# Tuning a nanobody against an OmpA-like domain

The starting design is a 119-residue nanobody lying across a mostly helical patch of an OmpA-like domain-containing protein from unclassified Elusimicrobiota.

Target: MQKLIVLDDTHFEFDSATLTKEGAKIVIQNIQIPRETPEAKIRIAGYASASGTEEYNQKLSERRAKSVKEILIAGNIAPERLTTIGYGETRPVLFEPMPKHIDSKEARANMRVLFEIIVK

Starting nanobody: EVQLVESGGGVVQPGGSLRLSCAASGSISRPRAMAWYRQAPGKQRELVALILRGGSEVSADSVKGRFTISRVNAKDTVYLQMNSLRPEDTALYYCYMVFGEGDDYSPYWGQGTLVTVSS

This is the structural model for those sequences.
Amino acid sequence: MQKLIVLDDTHFEFDSATLTKEGAKIVIQNIQIPRETPEAKIRIAGYASASGTEEYNQKLSERRAKSVKEILIAGNIAPERLTTIGYGETRPVLFEPMPKHIDSKEARANMRVLFEIIVK
Amino acid sequence: EVQLVESGGGVVQPGGSLRLSCAASGSISRPRAMAWYRQAPGKQRELVALILRGGSEVSADSVKGRFTISRVNAKDTVYLQMNSLRPEDTALYYCYMVFGEGDDYSPYWGQGTLVTVSS
Repeated sequence: MQKLIVLDDTHFEFDSATLTKEGAKIVIQNIQIPRETPEAKIRIAGYASASGTEEYNQKLSERRAKSVKEILIAGNIAPERLTTIGYGETRPVLFEPMPKHIDSKEARANMRVLFEIIVK
Repeated sequence: EVQLVESGGGVVQPGGSLRLSCAASGSISRPRAMAWYRQAPGKQRELVALILRGGSEVSADSVKGRFTISRVNAKDTVYLQMNSLRPEDTALYYCYMVFGEGDDYSPYWGQGTLVTVSS
């Protein structure tokens, strides 16, 4: 069974991997799901918009995923259950016709972090 | 080996205040996360508040506005300031710290300090 928890750009400080209080609260509010499935592995996947350089976006997506991992570990989730991956700009959910427009609706939708709870 | 030592627990009247502290010994690195958990009789251990090395913090809704977690950056010490205490805050309070760098994570628990809120 796979459960998806989504954070978007508004849950991070501007242009940052630091979670806002609201973002950190969302992670903690959903921590019961990993606790109820103790055999499950959890993949924390970071994504970015097409704006900025590919190298910058890869690093930001990785750092954002790591920030979420840190909160889960502080919430007493075993570290060996957690992996992070950054996809940078390579997995958009919306096409960005003007990638230099970092505030676009498309860019913000693409800037996200997903919890993927993988049973087995 | 890292050992966490809590202090500051005790008996207090409703509406009172307590300050819990927890210090790590035997560590050669600063903790990446610090937290307070509590366990009341007959209940599961629950998160009260946490703080990360980068300064992000979260607290449980049941203590929001009443409890404040804080840390001393130069020392491996975390505090929990507990104000407006209620009988339902009665519990054994545990310090929790995570050490390590990079992909290495080493969690440790303290032995607990008892807080009793009664008239």

Numbering is sequential along each chain, not an antibody scheme. Nothing here is measured: structures are predicted, and every outcome comes from comparing modelled interfaces.

The binder's CDR1 and CDR3 meet the target helix carrying Glu70, Ile73 and Ala74. CDR2 spans that helix and another bearing target Ala24, Lys25 and Ile28. From the binder's framework, Tyr37 hydrogen-bonds to target backbone and Leu47 rests on target Ile28. All mutations are in the binder.

## Arg32Met, Ala35Phe, Tyr105Phe

The variant with methionine in place of Arg32, phenylalanine in place of Ala35 and phenylalanine in place of Tyr105 is predicted to be far less able to bind. No reliable pose emerges. CDR1's Arg32 salt bridge and CDR3's Tyr105 hydrogen bond, both to target Glu70, become impossible, while CDR1 position 35 gains bulk near target Ala74. Their effects cannot be separated.

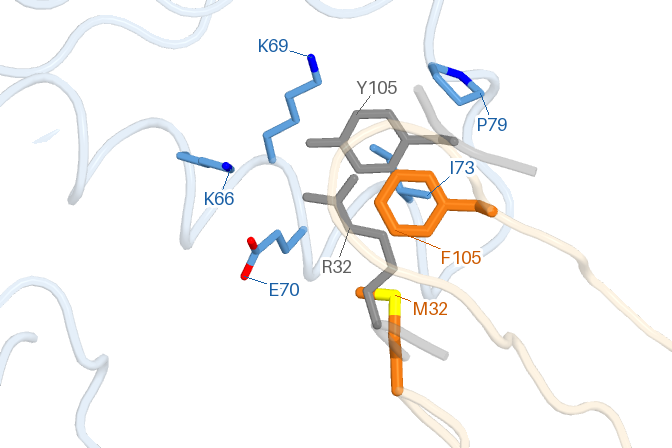
Phe105 and Met32 with target Glu70 and Ile73 (old side chains gray, new orange, target blue). In every panel, a dashed line is a polar contact in that particular model; a bond that most other predictions lack is treated as absent in the text.

## Ala33Leu

Swap in leucine in place of Ala33 and the binder ends up a weaker predicted binder, without a dependable pose. This CDR1 alanine sits against target Ala74, probably leaving too little room for leucine.

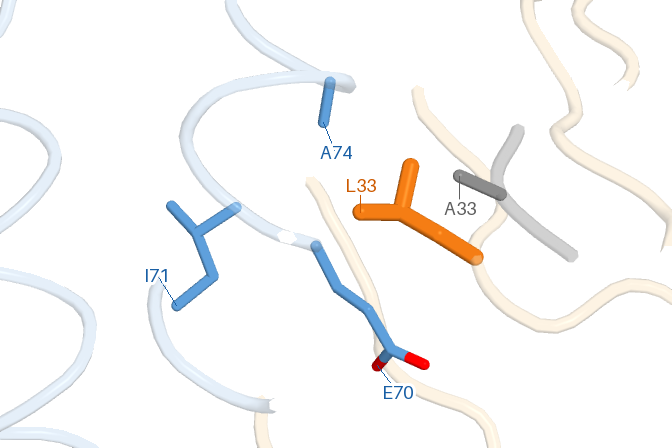
Leu33 with target Glu70, Ile71 and Ala74.

## Leu52Phe, Val58Pro, Tyr105His

Phenylalanine in place of Leu52, proline in place of Val58 and histidine in place of Tyr105 make predicted binding far worse. The placement becomes uncertain. Three packing residues change together: in CDR2, Leu52 lies on target Glu70 and Ile71, and Val58 on target Ala24, Lys25 and Ile28. Proline may also distort the backbone.

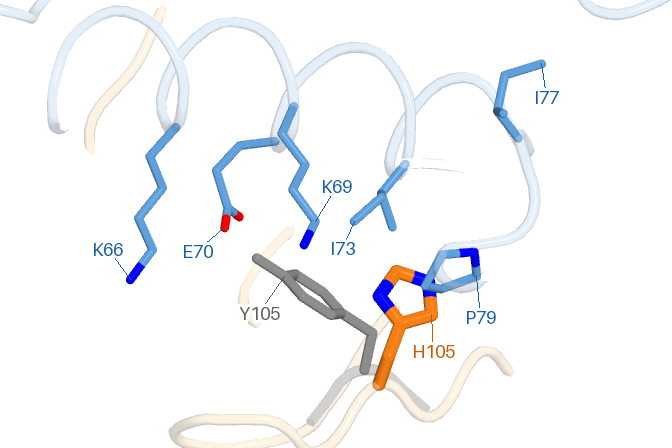
His105, overlaid on the earlier pose, with target Lys69, Glu70 and Ile73.

## Ser29Gly, Gly54Ala, Ser56Thr

Per the model, glycine in place of Ser29, alanine in place of Gly54 and threonine in place of Ser56 probably enhance recognition. Positions 29 (CDR1) and 54 (CDR2) make no lasting contact. In CDR2, Thr56 grazes target Thr18 and Leu19 as serine does, and also reaches Ala24, which hardly explains the gain. This becomes the best design so far.

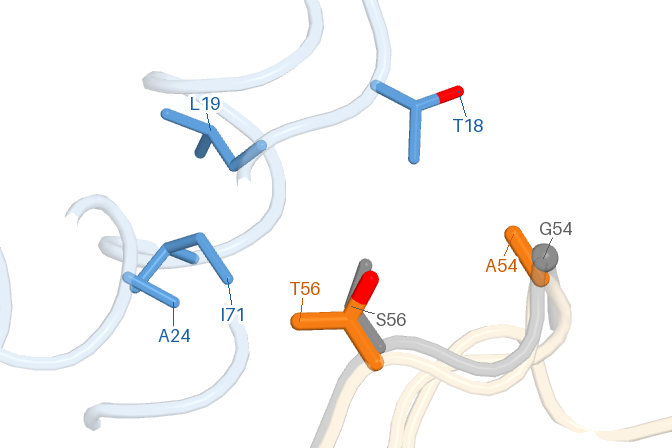
Thr56 and Ala54 with target Thr18, Leu19 and Ala24.

## Arg32Tyr, Ala35Tyr

With tyrosine in place of both Arg32 and Ala35, the binder is predicted to engage far less tightly than the best design so far. The model cannot settle on a pose. Two rings may crowd CDR1 against the target helix.

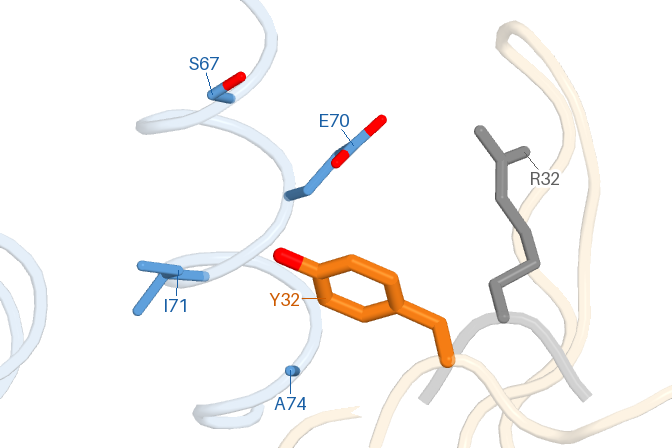
Tyr32 with target Ser67, Glu70 and Ile71.

## Ser106Asp

Given aspartate in place of Ser106, the binder is expected to bind about as strongly. Neither residue holds a target contact from this CDR3 position, and serine stays.

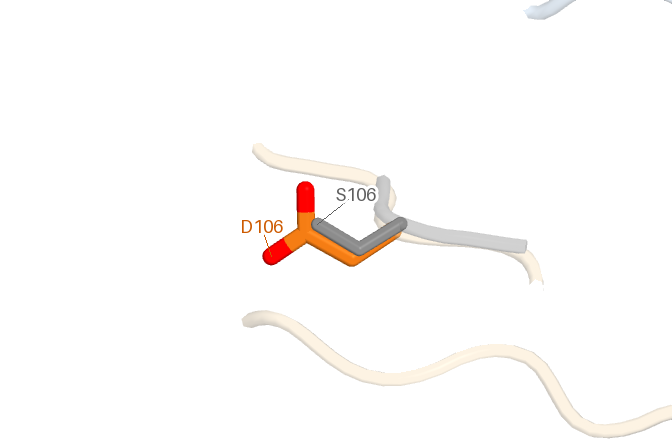
Asp106, with no target residue close enough to draw.

## Val58Ile, Tyr96Ser, Tyr105Lys

Isoleucine in place of Val58, serine in place of Tyr96 and lysine in place of Tyr105 are predicted to leave the binder far less able to bind. No trustworthy pose remains. Losing both CDR3 rings is the likely cause: Tyr96 hydrogen-bonds to the backbone of target Ile73 and covers Ala74 and Asn76, beyond serine's reach.

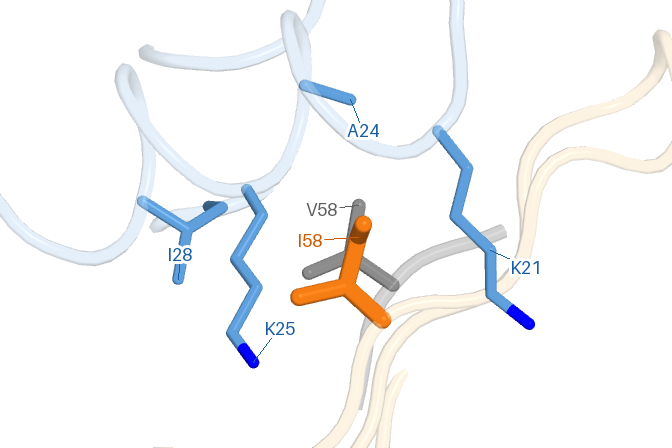
Ile58 with target Ala24, Lys25 and Ile28.

## Tyr105Ser

Put serine in place of Tyr105 and you get a weaker predicted binder. Tyrosine spreads over target Lys69, Glu70, Ile73 and Pro79 and hydrogen-bonds to Glu70. Serine keeps only Pro79, suggesting that this spot needs a broad, far-reaching side chain.

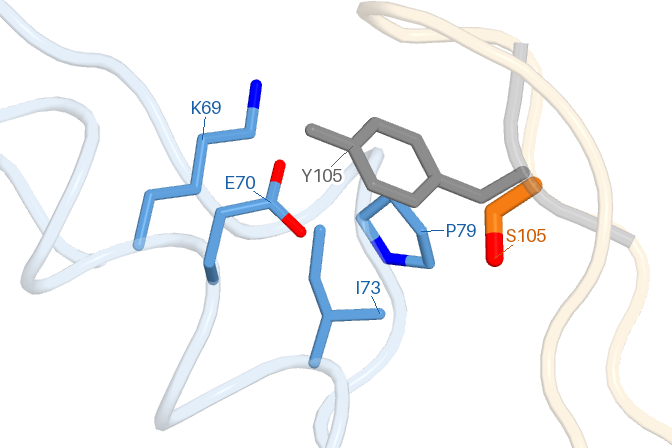
Ser105 with target Lys69, Glu70, Ile73 and Pro79.

## Tyr96Trp, Asp103Trp

Tryptophan in place of both Tyr96 and Asp103 makes modelled binding far worse. The pose is unresolved. CDR3's Asp103 has no stable contact at this stage, so suspicion falls on position 96, where tryptophan adds bulk and lacks the hydroxyl that bonds to target Ile73.

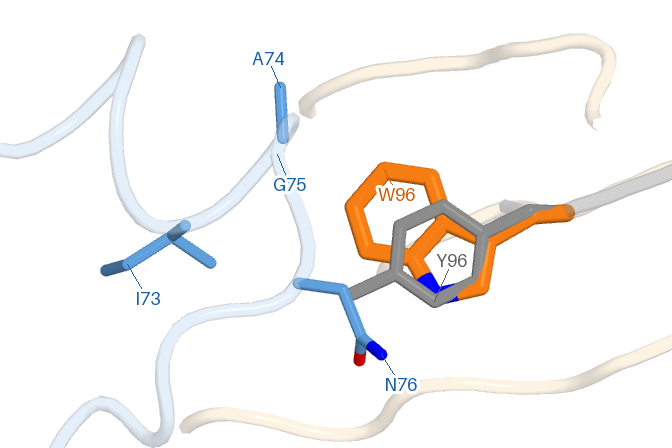
Trp96, overlaid on the earlier pose, with target Ile73, Ala74 and Asn76.

## Leu52Ile, Thr56Tyr, Val58Tyr

Per the model, isoleucine in place of Leu52 and tyrosine in place of both Thr56 and Val58 probably impair recognition. Tyr56 packs on target Thr18, Leu19, Ala24 and Ile71, and bonds to the Leu19 backbone. However, Ile52 trades target Glu70 for Ala74, Tyr58 loses Ala24 and Lys25, and binder Leu47 leaves target Ile28. New contacts apparently fail to repay the disturbed packing.

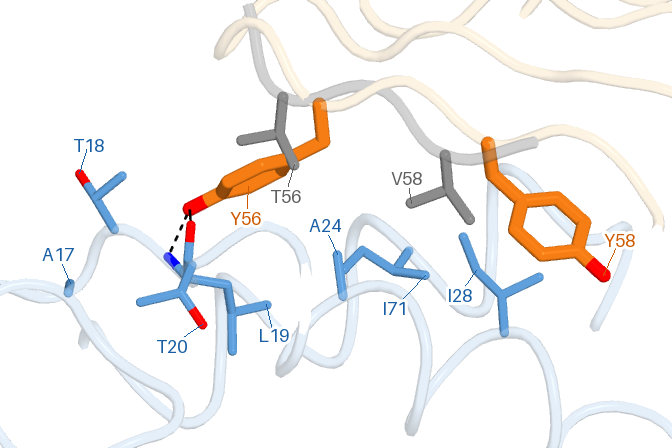
Tyr56 and Tyr58 with target Leu19, Ala24, Ile28 and Ile71.

## Arg32Phe, Ala33Glu, Leu52Met

The binder bearing phenylalanine in place of Arg32, glutamate in place of Ala33 and methionine in place of Leu52 engages far less tightly in the prediction. It finds no convincing pose. Glu33 plausibly forces bulk and charge against target Ala74, though it is not tested alone.

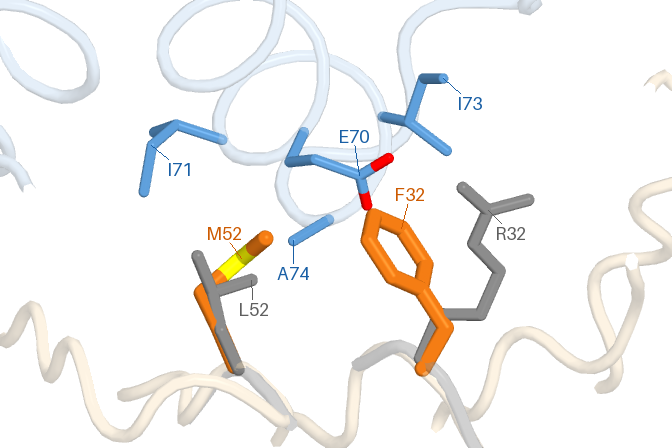
Phe32 and Met52, overlaid on the earlier pose, with target Glu70 and Ile71.

## Ala33Gly, Tyr96Arg, Val98Ile

With glycine in place of Ala33, arginine in place of Tyr96 and isoleucine in place of Val98, the binder is expected to bind far less strongly. Its position is again uncertain. All three original residues pack around target Ile73 and Ala74, with CDR3's Val98 on Ile73. That nonpolar patch probably suits a charged arginine poorly.

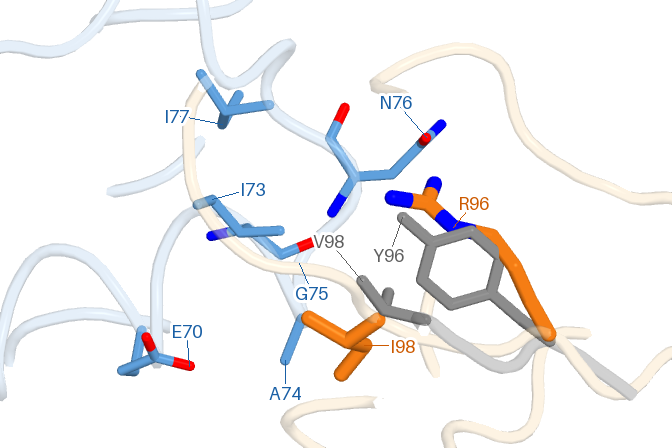
Arg96 and Ile98, overlaid on the earlier pose, with target Ile73 and Ala74.

## Pro31Val, Arg53Tyr

Valine in place of Pro31 and tyrosine in place of Arg53 are predicted to leave the binder better able to bind. The contacts do not explain it. Val31 in CDR1 stays off the target, and Tyr53 in CDR2 adds only a brush with target Glu70. Two hydrogen bonds even disappear, from binder Tyr37 to target Gly75 and binder Tyr105 to target Glu70. Both mutations carry forward.

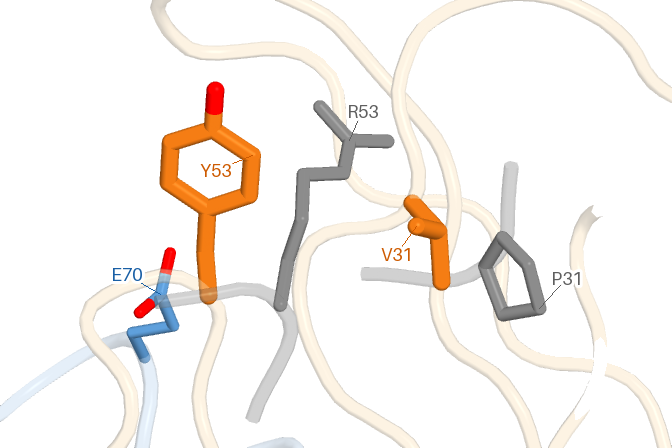
Tyr53 and Val31 with target Glu70.

## Arg32Gln

Swap in glutamine in place of Arg32 and predicted binding roughly matches the best design so far. The packing and salt bridge with target Glu70 fade to a light touch, while binder Tyr105 regains its hydrogen bond there. The salt bridge thus looks dispensable, though arginine stays.

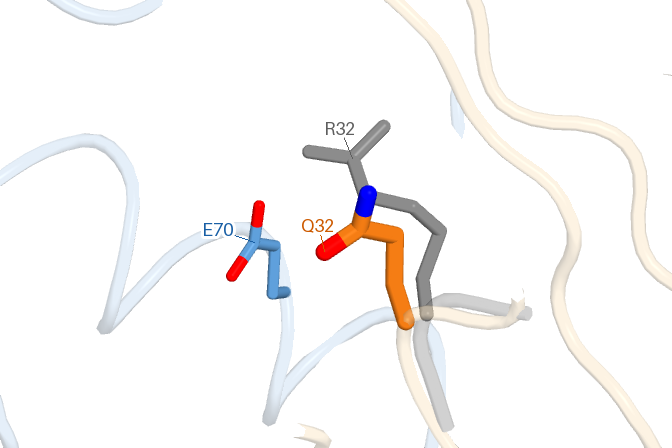
Gln32 with target Glu70.

## Val58Trp

Tryptophan in place of Val58 makes little difference to modelled binding. It keeps target Lys25 and Ile28 but loses Ala24, while binder Thr56 settles on target Leu19. There is apparently room for a ring without any reward, and valine stays.

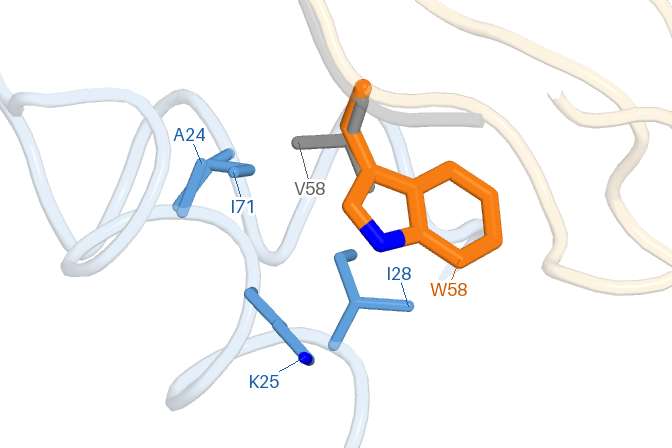
Trp58 with target Ala24, Lys25 and Ile28.

## Gly100Ala

Per the model, alanine in place of Gly100 probably enhances recognition. Neither makes a persistent target contact, but binder Tyr105 recovers its hydrogen bond to target Glu70. Alanine is less flexible than glycine and may steady CDR3. This is now the best design so far.

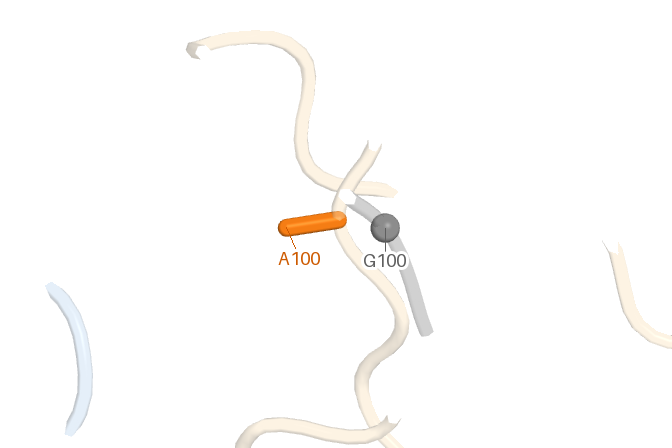
Ala100, with no target residue within drawing range.

## Ile28Thr, Arg30Ile, Asp104Ile

The binder bearing threonine in place of its own Ile28 and isoleucine in place of both Arg30 and Asp104 is predicted to engage about as tightly. These CDR1 and CDR3 positions lack steady contacts before and after. None of the mutations is kept.

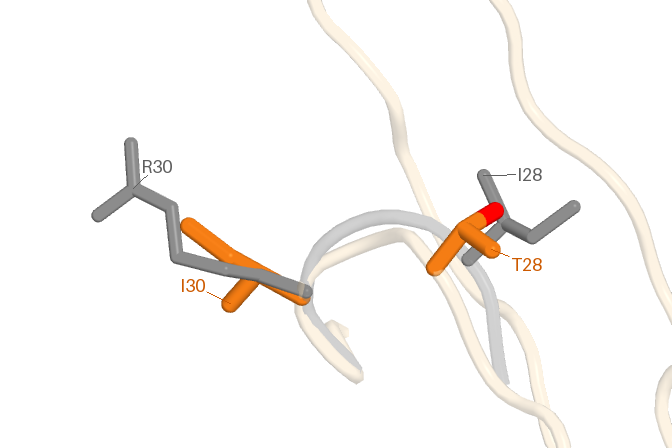
Binder Thr28 and Ile30, with no target residue near enough to show.

## Ala35Tyr, Tyr105His

Given tyrosine in place of Ala35 and histidine in place of Tyr105, the binder is expected to bind far less strongly. No credible pose results. Ala35 now has no regular target contact, so a ring there might disrupt the binder's own packing. Histidine probably cannot match tyrosine's reach across target Lys69, Glu70, Ile73 and Pro79.

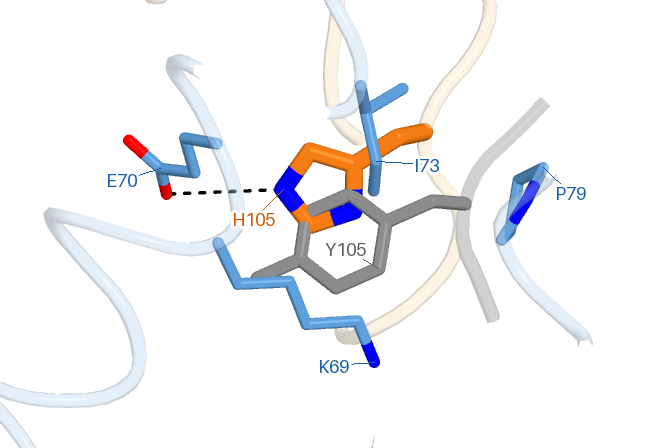
His105 with target Lys69, Glu70, Ile73 and Pro79.

## Glu101Arg, Asp104Ile

Arginine in place of Glu101 and isoleucine in place of Asp104 are predicted to leave the binder about as able to bind. Neither CDR3 position holds the target before or after, which may be why the charge changes matter little. Neither is kept.

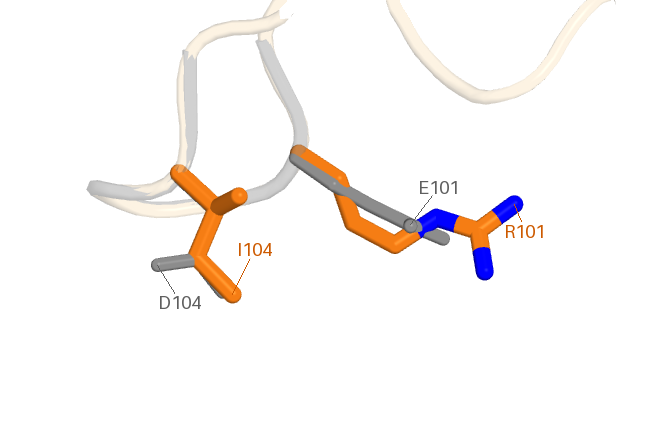
Arg101 and Ile104, with no target residue close enough to draw.

## What this target wants

The best design overall carries Gly29, Val31, Tyr53, Ala54, Thr56 and Ala100. It is predicted to bind far better than the start, with a confidently modelled interface.

Final nanobody: EVQLVESGGGVVQPGGSLRLSCAASGSIGRVRAMAWYRQAPGKQRELVALILYAGTEVSADSVKGRFTISRVNAKDTVYLQMNSLRPEDTALYYCYMVFAEGDDYSPYWGQGTLVTVSS

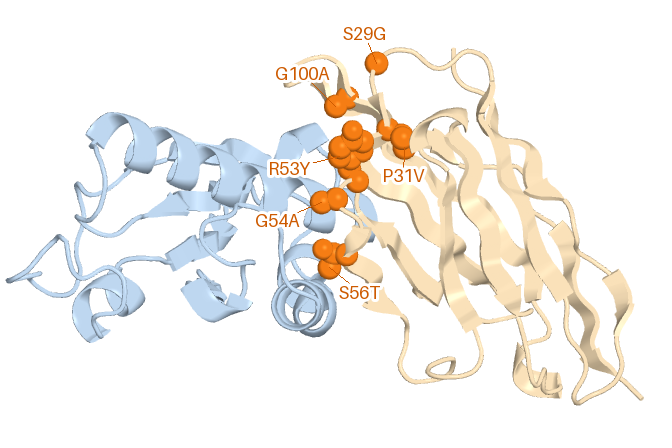
The final complex, target pale blue and binder pale orange, with mutated side chains as orange spheres.

The predictions favor keeping the original core and adjusting its surroundings. Binder Tyr105 covers target Lys69, Glu70, Ile73 and Pro79, while binder Tyr96 and Tyr37 bond to target backbone around Ile73 to Asn76. Only Tyr105 is tested alone, but every design replacing it or Tyr96 fares worse.

Hydrophobic side chains supply much of the rest: binder Leu47, Leu50 and Val58 on target Ile28, Leu52 on target Ile71, and Val98 on target Ile73. Position 58 also accepts tryptophan. At the edges of the final model, binder Thr56 bonds to the backbone of target Leu19, and binder Asp103 pairs with target Lys66. Position 32, facing target Glu70, takes arginine or glutamine.

The predictions favor keeping alanine at binder position 33 and, on evidence from combined mutations only, avoiding rings at 32 and 35. Above all, they discourage changing several core packing residues at once.